# An antibody Fv against a bacterial sigma-70 region 4 domain

A tryptophan on one of the target's helices is the landmark of this site, with other aromatic residues on one side and a pair of glutamates on the other. The target is a bacterial RNA polymerase sigma factor 70 region 4 type 2 domain-containing protein. All structures and binding outcomes here are computed, and none is measured at the bench.

Target sequence: MRNKAQYSLDCDDGIEYSACQHEPSPQELLERKELFYHLWNALNSLPEVQGVRVEAHLILGKSYTRIAKEQGADRSAVRRSVKRGKTAMKKYLKKVL

Starting Fv: VH: QVQLQESGPGLVKPSETLSLTCTVSGSSPDYQAWHWVRQPPGKGLEGLGVIMRAGYVLYNSALMSRVTISKDNSKSQVSLKMSSLTAADTAVYYCARQDDYPNENVWGQGTTVTVSS VL: DIQMTQSPSSLSASLGDRVTISCSASQGAAKPVNWYQQKPDGTVKLLIYYPSNWSSGVPSRFSGSGSGTDYTLTISSLQPEDIATYYCQQNYNPPGTFGGGTKLEIK

The two are predicted to dock like this:
């Protein structure tokens, strides 16, 4: 039996490649909606500056250096802020899942 | 005190692109989520999209091929662009700011857009 | 997408009456449901969020409740300034979906 689970977990940006076919079940579609709702609320639960940095890094794909330049902040401070924000989001997500 | 003011052309021809701005005074558009909402004549409210704190945008899926939302912190502006206008796009357009505490939404006064030949 | 069916579409009541407005979601689950007031001049304000919390400065006569698919906004004693159109909104999938509105008039 071919292993469809290993087809590609990174298809989000590569959907244009037909080899990245993963057809989600109805339950998986519901879980993706649920995860997005929880992700949205987890980001909003963070302090303003920390939330911006986490969104910029995790969702928009910006480097710590780019975020620091845009905010007039120290790169190391941005990195620590994102790390703490990710930890806080994990705690939030554990409580709601 | 934060105040929101929508501005735009008022009258636009079909097939053209609508450009609206929401000018923010008393606060930067950084660090806040902003919504665009419209209301066609005699109808209810319809959300067009939200731009998140850092600039990620979540669009109304029915309109996402035609709508672009952006922020410009240097101008204290949040913008909406909508292409391929039809008469069905005639509406009052609102911007709204979503605050985290106590989870308030501050709305602008709205600007009327008429799409007509 | 989650659709919100709001009823009634219009309502006429006397001062002091208890008024109830209903909103039904097409899908259940944990849902941040909001209620908005739109005054006749077009001014929009958030009244209730998630679905029973008051926005700042909202009079105590307004209350929200509900879970699953069914939500209500209640005005315990109708006042003259409550003339408005009321909208529910699900915000489960941003940017969110509004109900069709309930236009409230005073007899």

Numbering runs sequentially along each chain and follows no antibody scheme. Initially, heavy CDR-H2 lies across target Trp40 and Glu55, CDR-H1 meets target Glu48, and the light chain rests against target Tyr37. Each design is compared with the reference, meaning the best design so far.

## The heavy loops and the light-chain edge

Heavy Tyr56→Val gives a much poorer predicted binder. The tyrosine lies against target Ile59 and Leu60 while its backbone hydrogen-bonds to target Glu55. With valine, no reliable pose emerges. A short, purely nonpolar side chain may lose the ring's reach without offering anything in return.

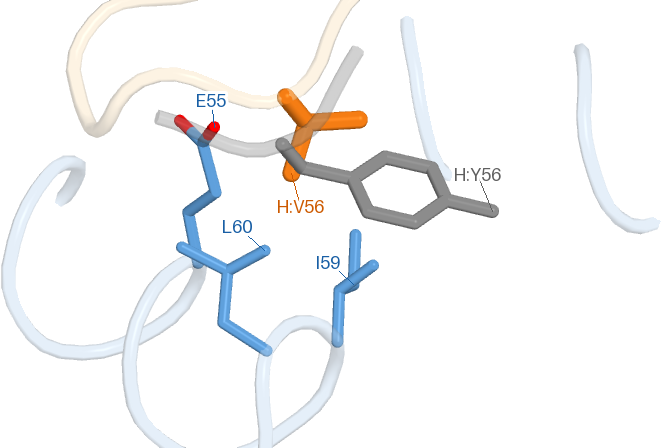
Heavy Tyr56→Val beside target Glu55, Ile59 and Leu60, with the old side chain gray, the new one orange and target residues blue. The close-ups each come from a single predicted structure, whose polar contacts are dashed; some don't hold up in repeat predictions, and the text doesn't count them.

Heavy Asp100→Arg with light Ala30→Tyr is computed to be favorable, and becomes the reference. Neither original residue holds a steady contact. The arginine hydrogen-bonds to the backbone of target Ser45 and Leu46 and leans on Leu46 and Pro47, while the tyrosine grazes target Tyr37. Heavy Gln32 loses its hydrogen bond to target Glu48. Removing an acid near that glutamate may help, but this design cannot separate the mutations.

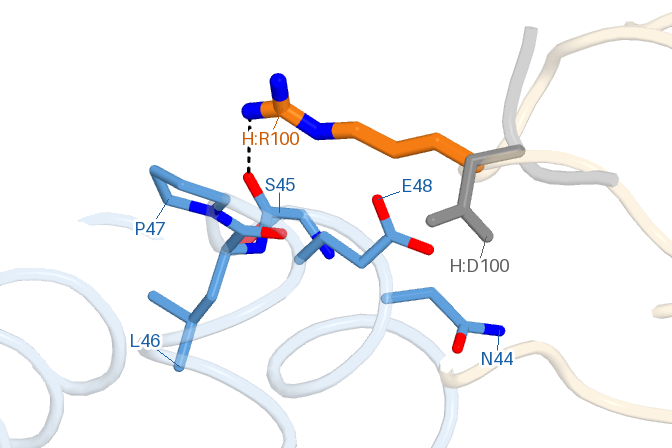
Heavy Asp100→Arg beside target Asn44 through Glu48.

Heavy Arg100→His leaves predicted affinity about level, so arginine stays. Histidine only skims target Asn44 through Pro47, while light Tyr92 gains a hydrogen bond to target His38. The arginine's bonds to the target backbone appear dispensable, or are offset elsewhere.

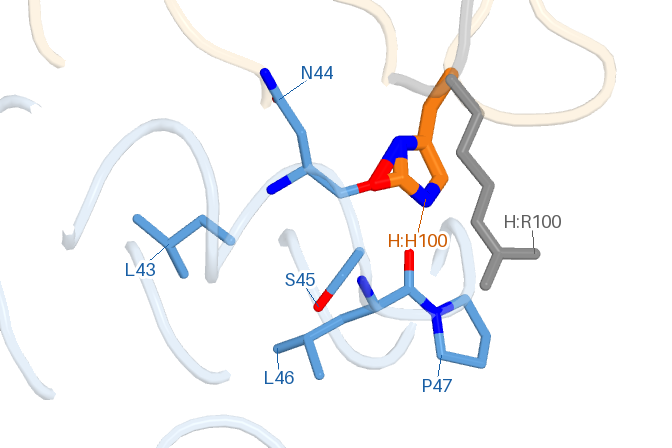
Heavy Arg100→His beside target Leu43 through Pro47.

With light Pro94→Glu, predicted binding is weaker. Proline sits against target Tyr37 and Trp40, whereas glutamate forms a salt bridge with target Lys33, and several heavy-chain contacts shift. An exposed ion pair is probably a poor trade for a rigid nonpolar ring against aromatics.

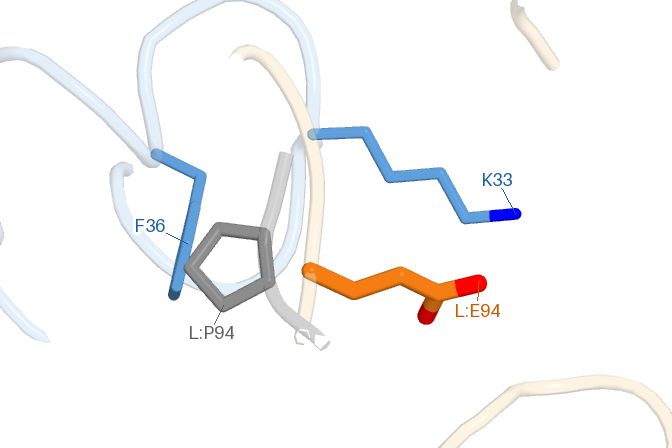
Light Pro94→Glu near target Lys33 and Phe36, with the old binder laid onto the new pose.

Heavy Arg53→Asn with light Pro32→Ser is predicted to destabilize the complex severely. Arg53 hydrogen-bonds to the backbone of target Leu43 and Leu46 and touches Val52, while Pro32 only brushes target Tyr37. The variant has no dependable pose. Losing the arginine's reach is the likelier cause, though the mutations are not separated.

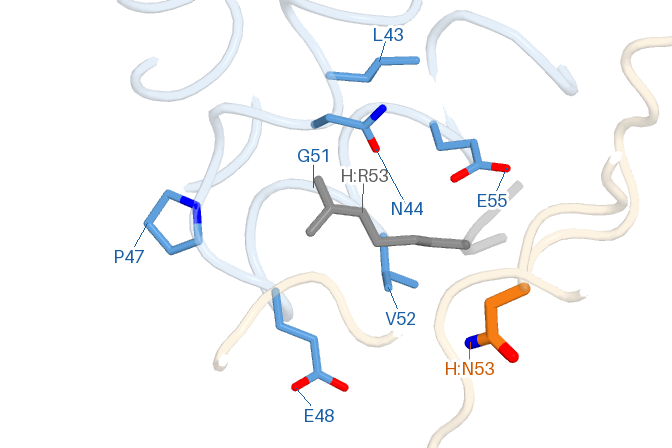
Heavy Arg53→Asn among target Leu43, Asn44, Glu48, Val52 and Glu55.

Predicted affinity falls with heavy Arg100→Tyr plus light Tyr92→Ser. Tyr100 gives up the arginine's hydrogen bonds and hardly reaches target Asn44. Ser92 keeps little of the old ring's contact with target Tyr37, and light Pro94 loses that residue too. Since histidine is tolerated at heavy 100, the light-chain mutation is a reasonable suspect.

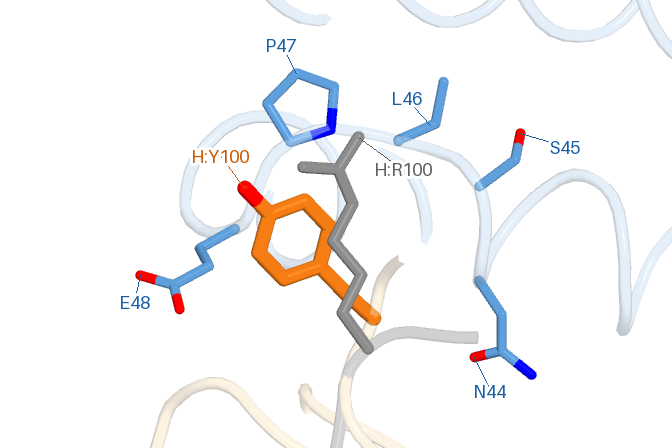
Heavy Arg100→Tyr beside target Asn44 through Glu48.

Light Tyr30→Val makes no real difference to predicted binding, and tyrosine stays. Its glancing contact with target Tyr37 disappears, as does that of heavy Tyr56 with target Phe36. This suggests the earlier paired gain owes more to heavy position 100.

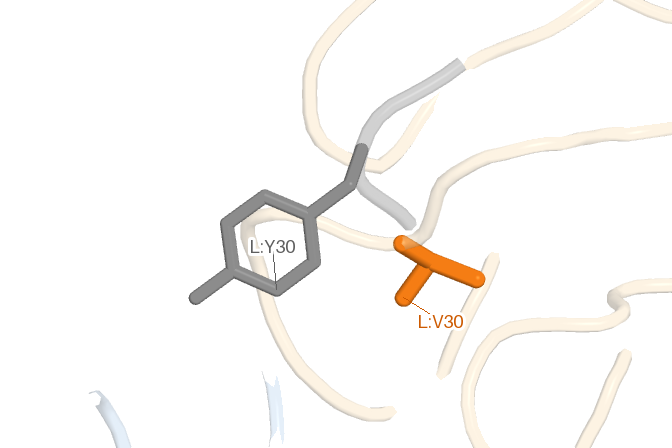
Light Tyr30→Val, with the old binder laid onto the new pose and no target residue close enough to draw.

## The aromatic helix and the glutamate patch

Light Asn93→Gln yields a better predicted binder and is carried forward. Asparagine scarcely reaches target Tyr37, whereas glutamine, one methylene longer, settles against it. Light Asp1 also gains a salt bridge with target Lys33, the light Asn91 backbone hydrogen-bonds to target Trp40, and light Tyr92 bonds to target His38. The extra length seems to seat the light chain more snugly.

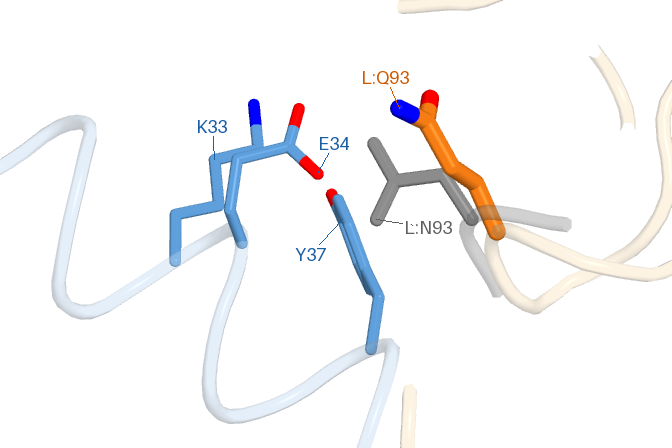
Light Asn93→Gln beside target Lys33, Glu34 and Tyr37.

Heavy Leu58→Met is computed to be neutral and is not kept. Both side chains cover target Phe36 and Trp40, and heavy Met52 adds a contact with target Leu43. Either aliphatic shape appears to suit these rings.

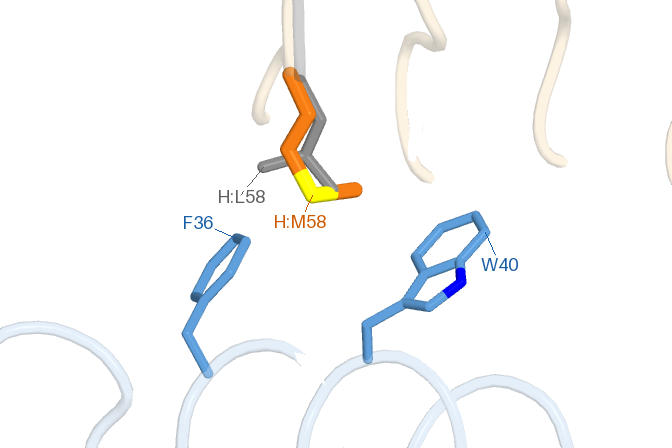
Heavy Leu58→Met beside target Phe36 and Trp40.

After heavy Tyr31→Leu, predicted affinity is essentially unchanged, so the reference stands. Leucine keeps the contacts with target Glu48 and Val49 but misses Val52. An aromatic ring seems optional here.

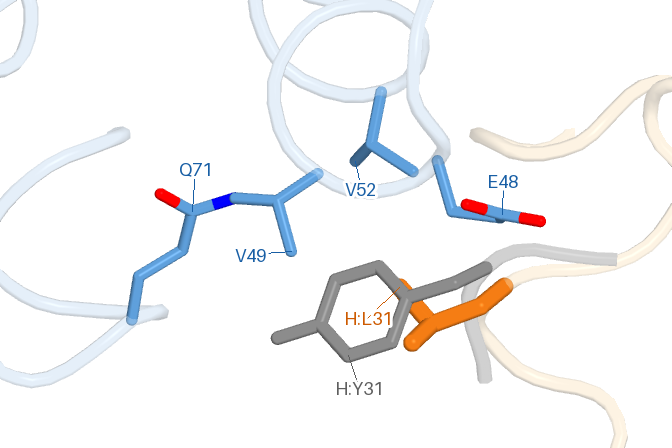
Heavy Tyr31→Leu near target Glu48, Val49, Val52 and Gln71.

Heavy Arg53→Glu is computed to be highly unfavorable. In the reference, the arginine hydrogen-bonds to the backbone of target Leu43, Asn44, Leu46 and Pro47. With glutamate, the Fv cannot be placed with confidence. Backbone carbonyls near a helix end suit a long, positive donor. Glutamate cannot donate to them and would bring negative charge toward target Glu48 and Glu55, while the earlier asparagine is presumably too short.

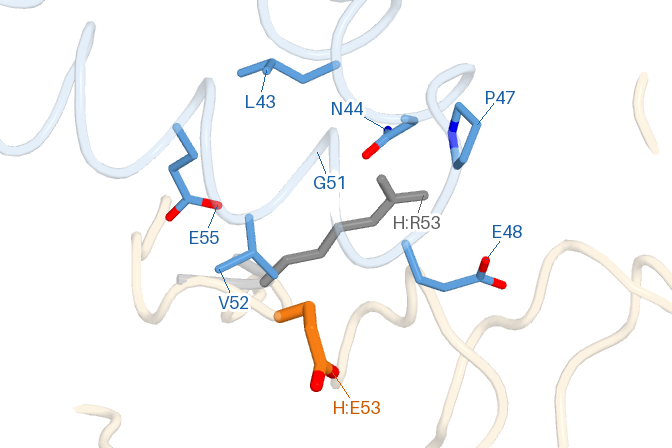
Heavy Arg53→Glu laid onto the earlier pose, among target Leu43, Asn44, Pro47, Glu48 and Glu55.

Heavy Val50→Asn together with heavy Asp99→Lys weakens predicted binding. Lys99 replaces a like-charge encounter with target Glu48 by a salt bridge, but Asn50 loses the valine's contact with target Trp40. The links from light Asp1 to target Lys33 and light Asn91 to Trp40 also go. Uncovering the tryptophan may outweigh the improved charge pairing, though neither mutation is tested alone.

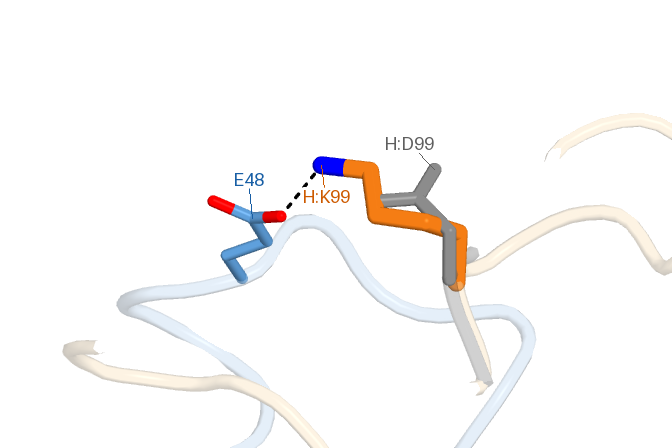
Heavy Asp99→Lys beside target Glu48.

## Around target Asn41 and the flanking contacts

Light Tyr92→Asn is a poorer predicted binder. The tyrosine spans target Tyr37, His38 and Asn41 and hydrogen-bonds to His38. Asparagine keeps the backbone bond to Asn41 and bonds to it through its side chain too, but that broad coverage is lost, along with the light Asp1 salt bridge. A small amide apparently cannot replace the ring's surface.

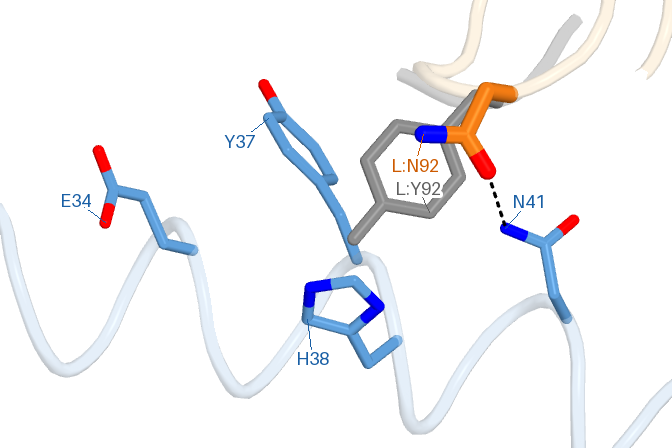
Light Tyr92→Asn near target Tyr37, His38 and Asn41.

Heavy Pro102→Asn is predicted to stabilize the complex, and this design becomes the reference. Proline makes no lasting contact, whereas asparagine hydrogen-bonds to target Asn41 and Asn44. Heavy Gln98 now also bonds to Asn44, heavy Gln32 regains target Glu48, and heavy Asp99 no longer crowds that glutamate. Amides pair well because each both donates and accepts, and removing proline may also let CDR-H3 adjust.

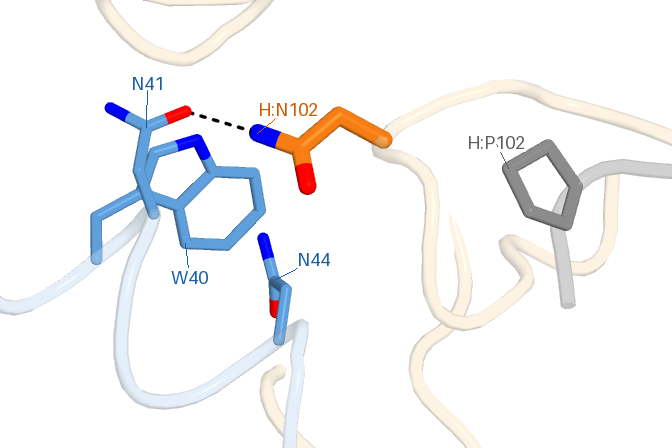
Heavy Pro102→Asn beside target Trp40, Asn41 and Asn44, with the old binder laid onto the new pose.

Predicted binding holds steady with light Tyr92→Phe, which is not adopted. Phenylalanine still covers target Tyr37, His38 and Asn41, without the hydrogen bond to His38. The ring seems to matter more than its hydroxyl.

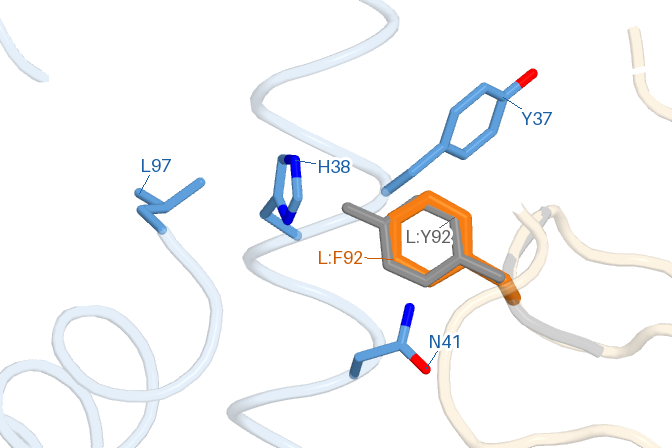
Light Tyr92→Phe beside target Tyr37, His38, Asn41 and Leu97.

Combining heavy Tyr56→Thr with light Gly96→Phe lowers predicted affinity. Threonine keeps target Ile59 and adds a side-chain hydrogen bond to Glu55, but loses Phe36 and Leu60. Phe96 reaches target Trp40, which glycine does not. Meanwhile, heavy Gln98 and Asn102 lose their bonds to the target asparagines, perhaps because the new ring crowds CDR-H3.

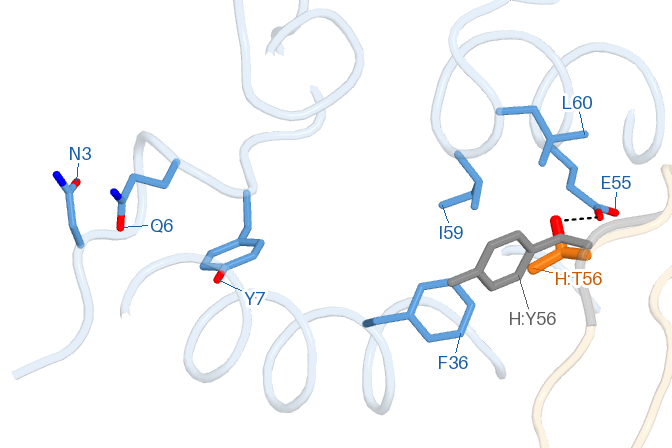
Heavy Tyr56→Thr near target Phe36, Glu55, Ile59 and Leu60.

Light Tyr92→Val is computed to be unfavorable. Of the tyrosine's contacts, only the backbone bond to target Asn41 survives, and light Asp1 and Asn91 lose their links to target Lys33 and Trp40. Together with serine, asparagine and phenylalanine, this points to a need for a broad aromatic side chain.

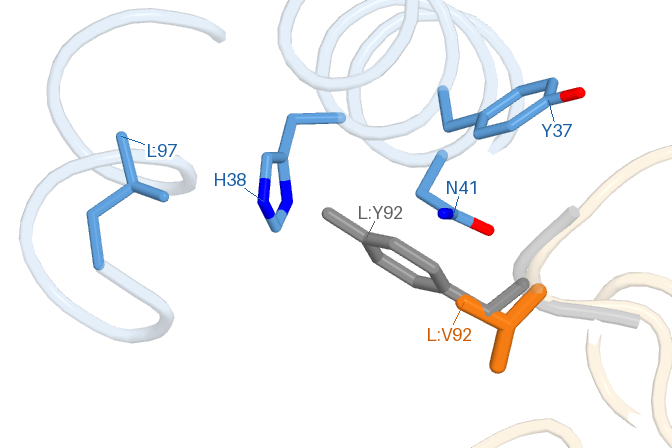
Light Tyr92→Val beside target Tyr37, His38, Asn41 and Leu97.

Heavy Tyr56→Thr with light Pro32→Gln leaves predicted affinity much as it is, and the reference stays. Threonine again trades target Phe36 and Leu60 for a hydrogen bond to Glu55, an option valine lacks. Gln32 turns a faint touch on target Asn41 into hydrogen bonds with target Asn41 and Tyr92, while the light Asp1 salt bridge is lost. Either threonine is tolerated, which would implicate light Phe96 earlier, or glutamine offsets its cost.

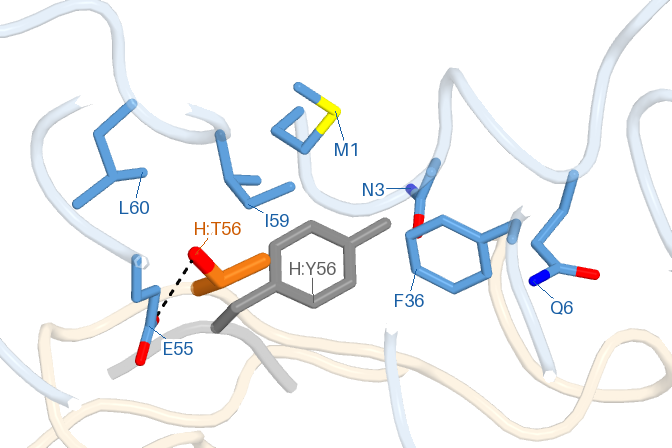
Heavy Tyr56→Thr near target Asn3, Phe36, Glu55, Ile59 and Leu60.

## What this target wants

The best design carries heavy Asp100→Arg and Pro102→Asn with light Ala30→Tyr and Asn93→Gln. It is a far better predicted binder than the start, with a confidently modelled interface.

Final Fv: VH: QVQLQESGPGLVKPSETLSLTCTVSGSSPDYQAWHWVRQPPGKGLEGLGVIMRAGYVLYNSALMSRVTISKDNSKSQVSLKMSSLTAADTAVYYCARQDRYNNENVWGQGTTVTVSS VL: DIQMTQSPSSLSASLGDRVTISCSASQGAYKPVNWYQQKPDGTVKLLIYYPSNWSSGVPSRFSGSGSGTDYTLTISSLQPEDIATYYCQQNYQPPGTFGGGTKLEIK

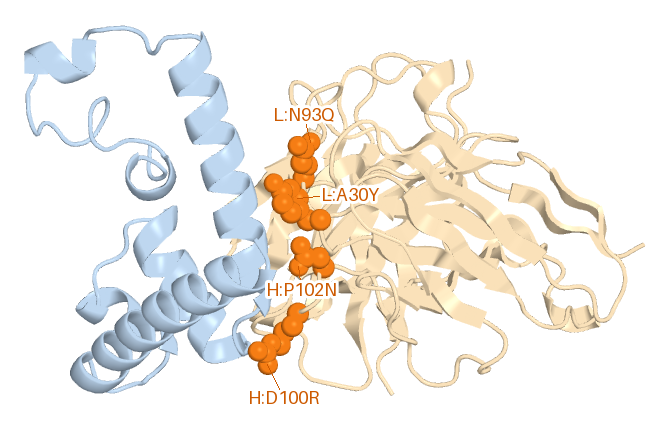
The final complex, with the target pale blue, the binder pale orange and side chains that differ from the start as orange spheres.

The predictions favor a long, positive donor at heavy 53, where arginine reaches the target backbone around Leu43 to Leu46 while the CDR-H2 backbone holds target Glu55. They favor nonpolar cover for target Phe36, Tyr37 and Trp40, supplied by heavy Val50, leucine or methionine at heavy 58, and light Pro94. Light 92 does best with an aromatic ring, and heavy 56 with tyrosine, though threonine holds up alongside light Gln32.

Amides suit the helix face, with light Gln93 against target Tyr37 and heavy Asn102 between target Asn41 and Asn44. Heavy 100 accepts arginine or histidine, and heavy 31 and light 30 tolerate smaller nonpolar residues.

The predictions argue against an acid at heavy 53, valine at heavy 56 and small side chains at light 92. They also disfavor gaining a salt bridge at the price of contact with target Trp40.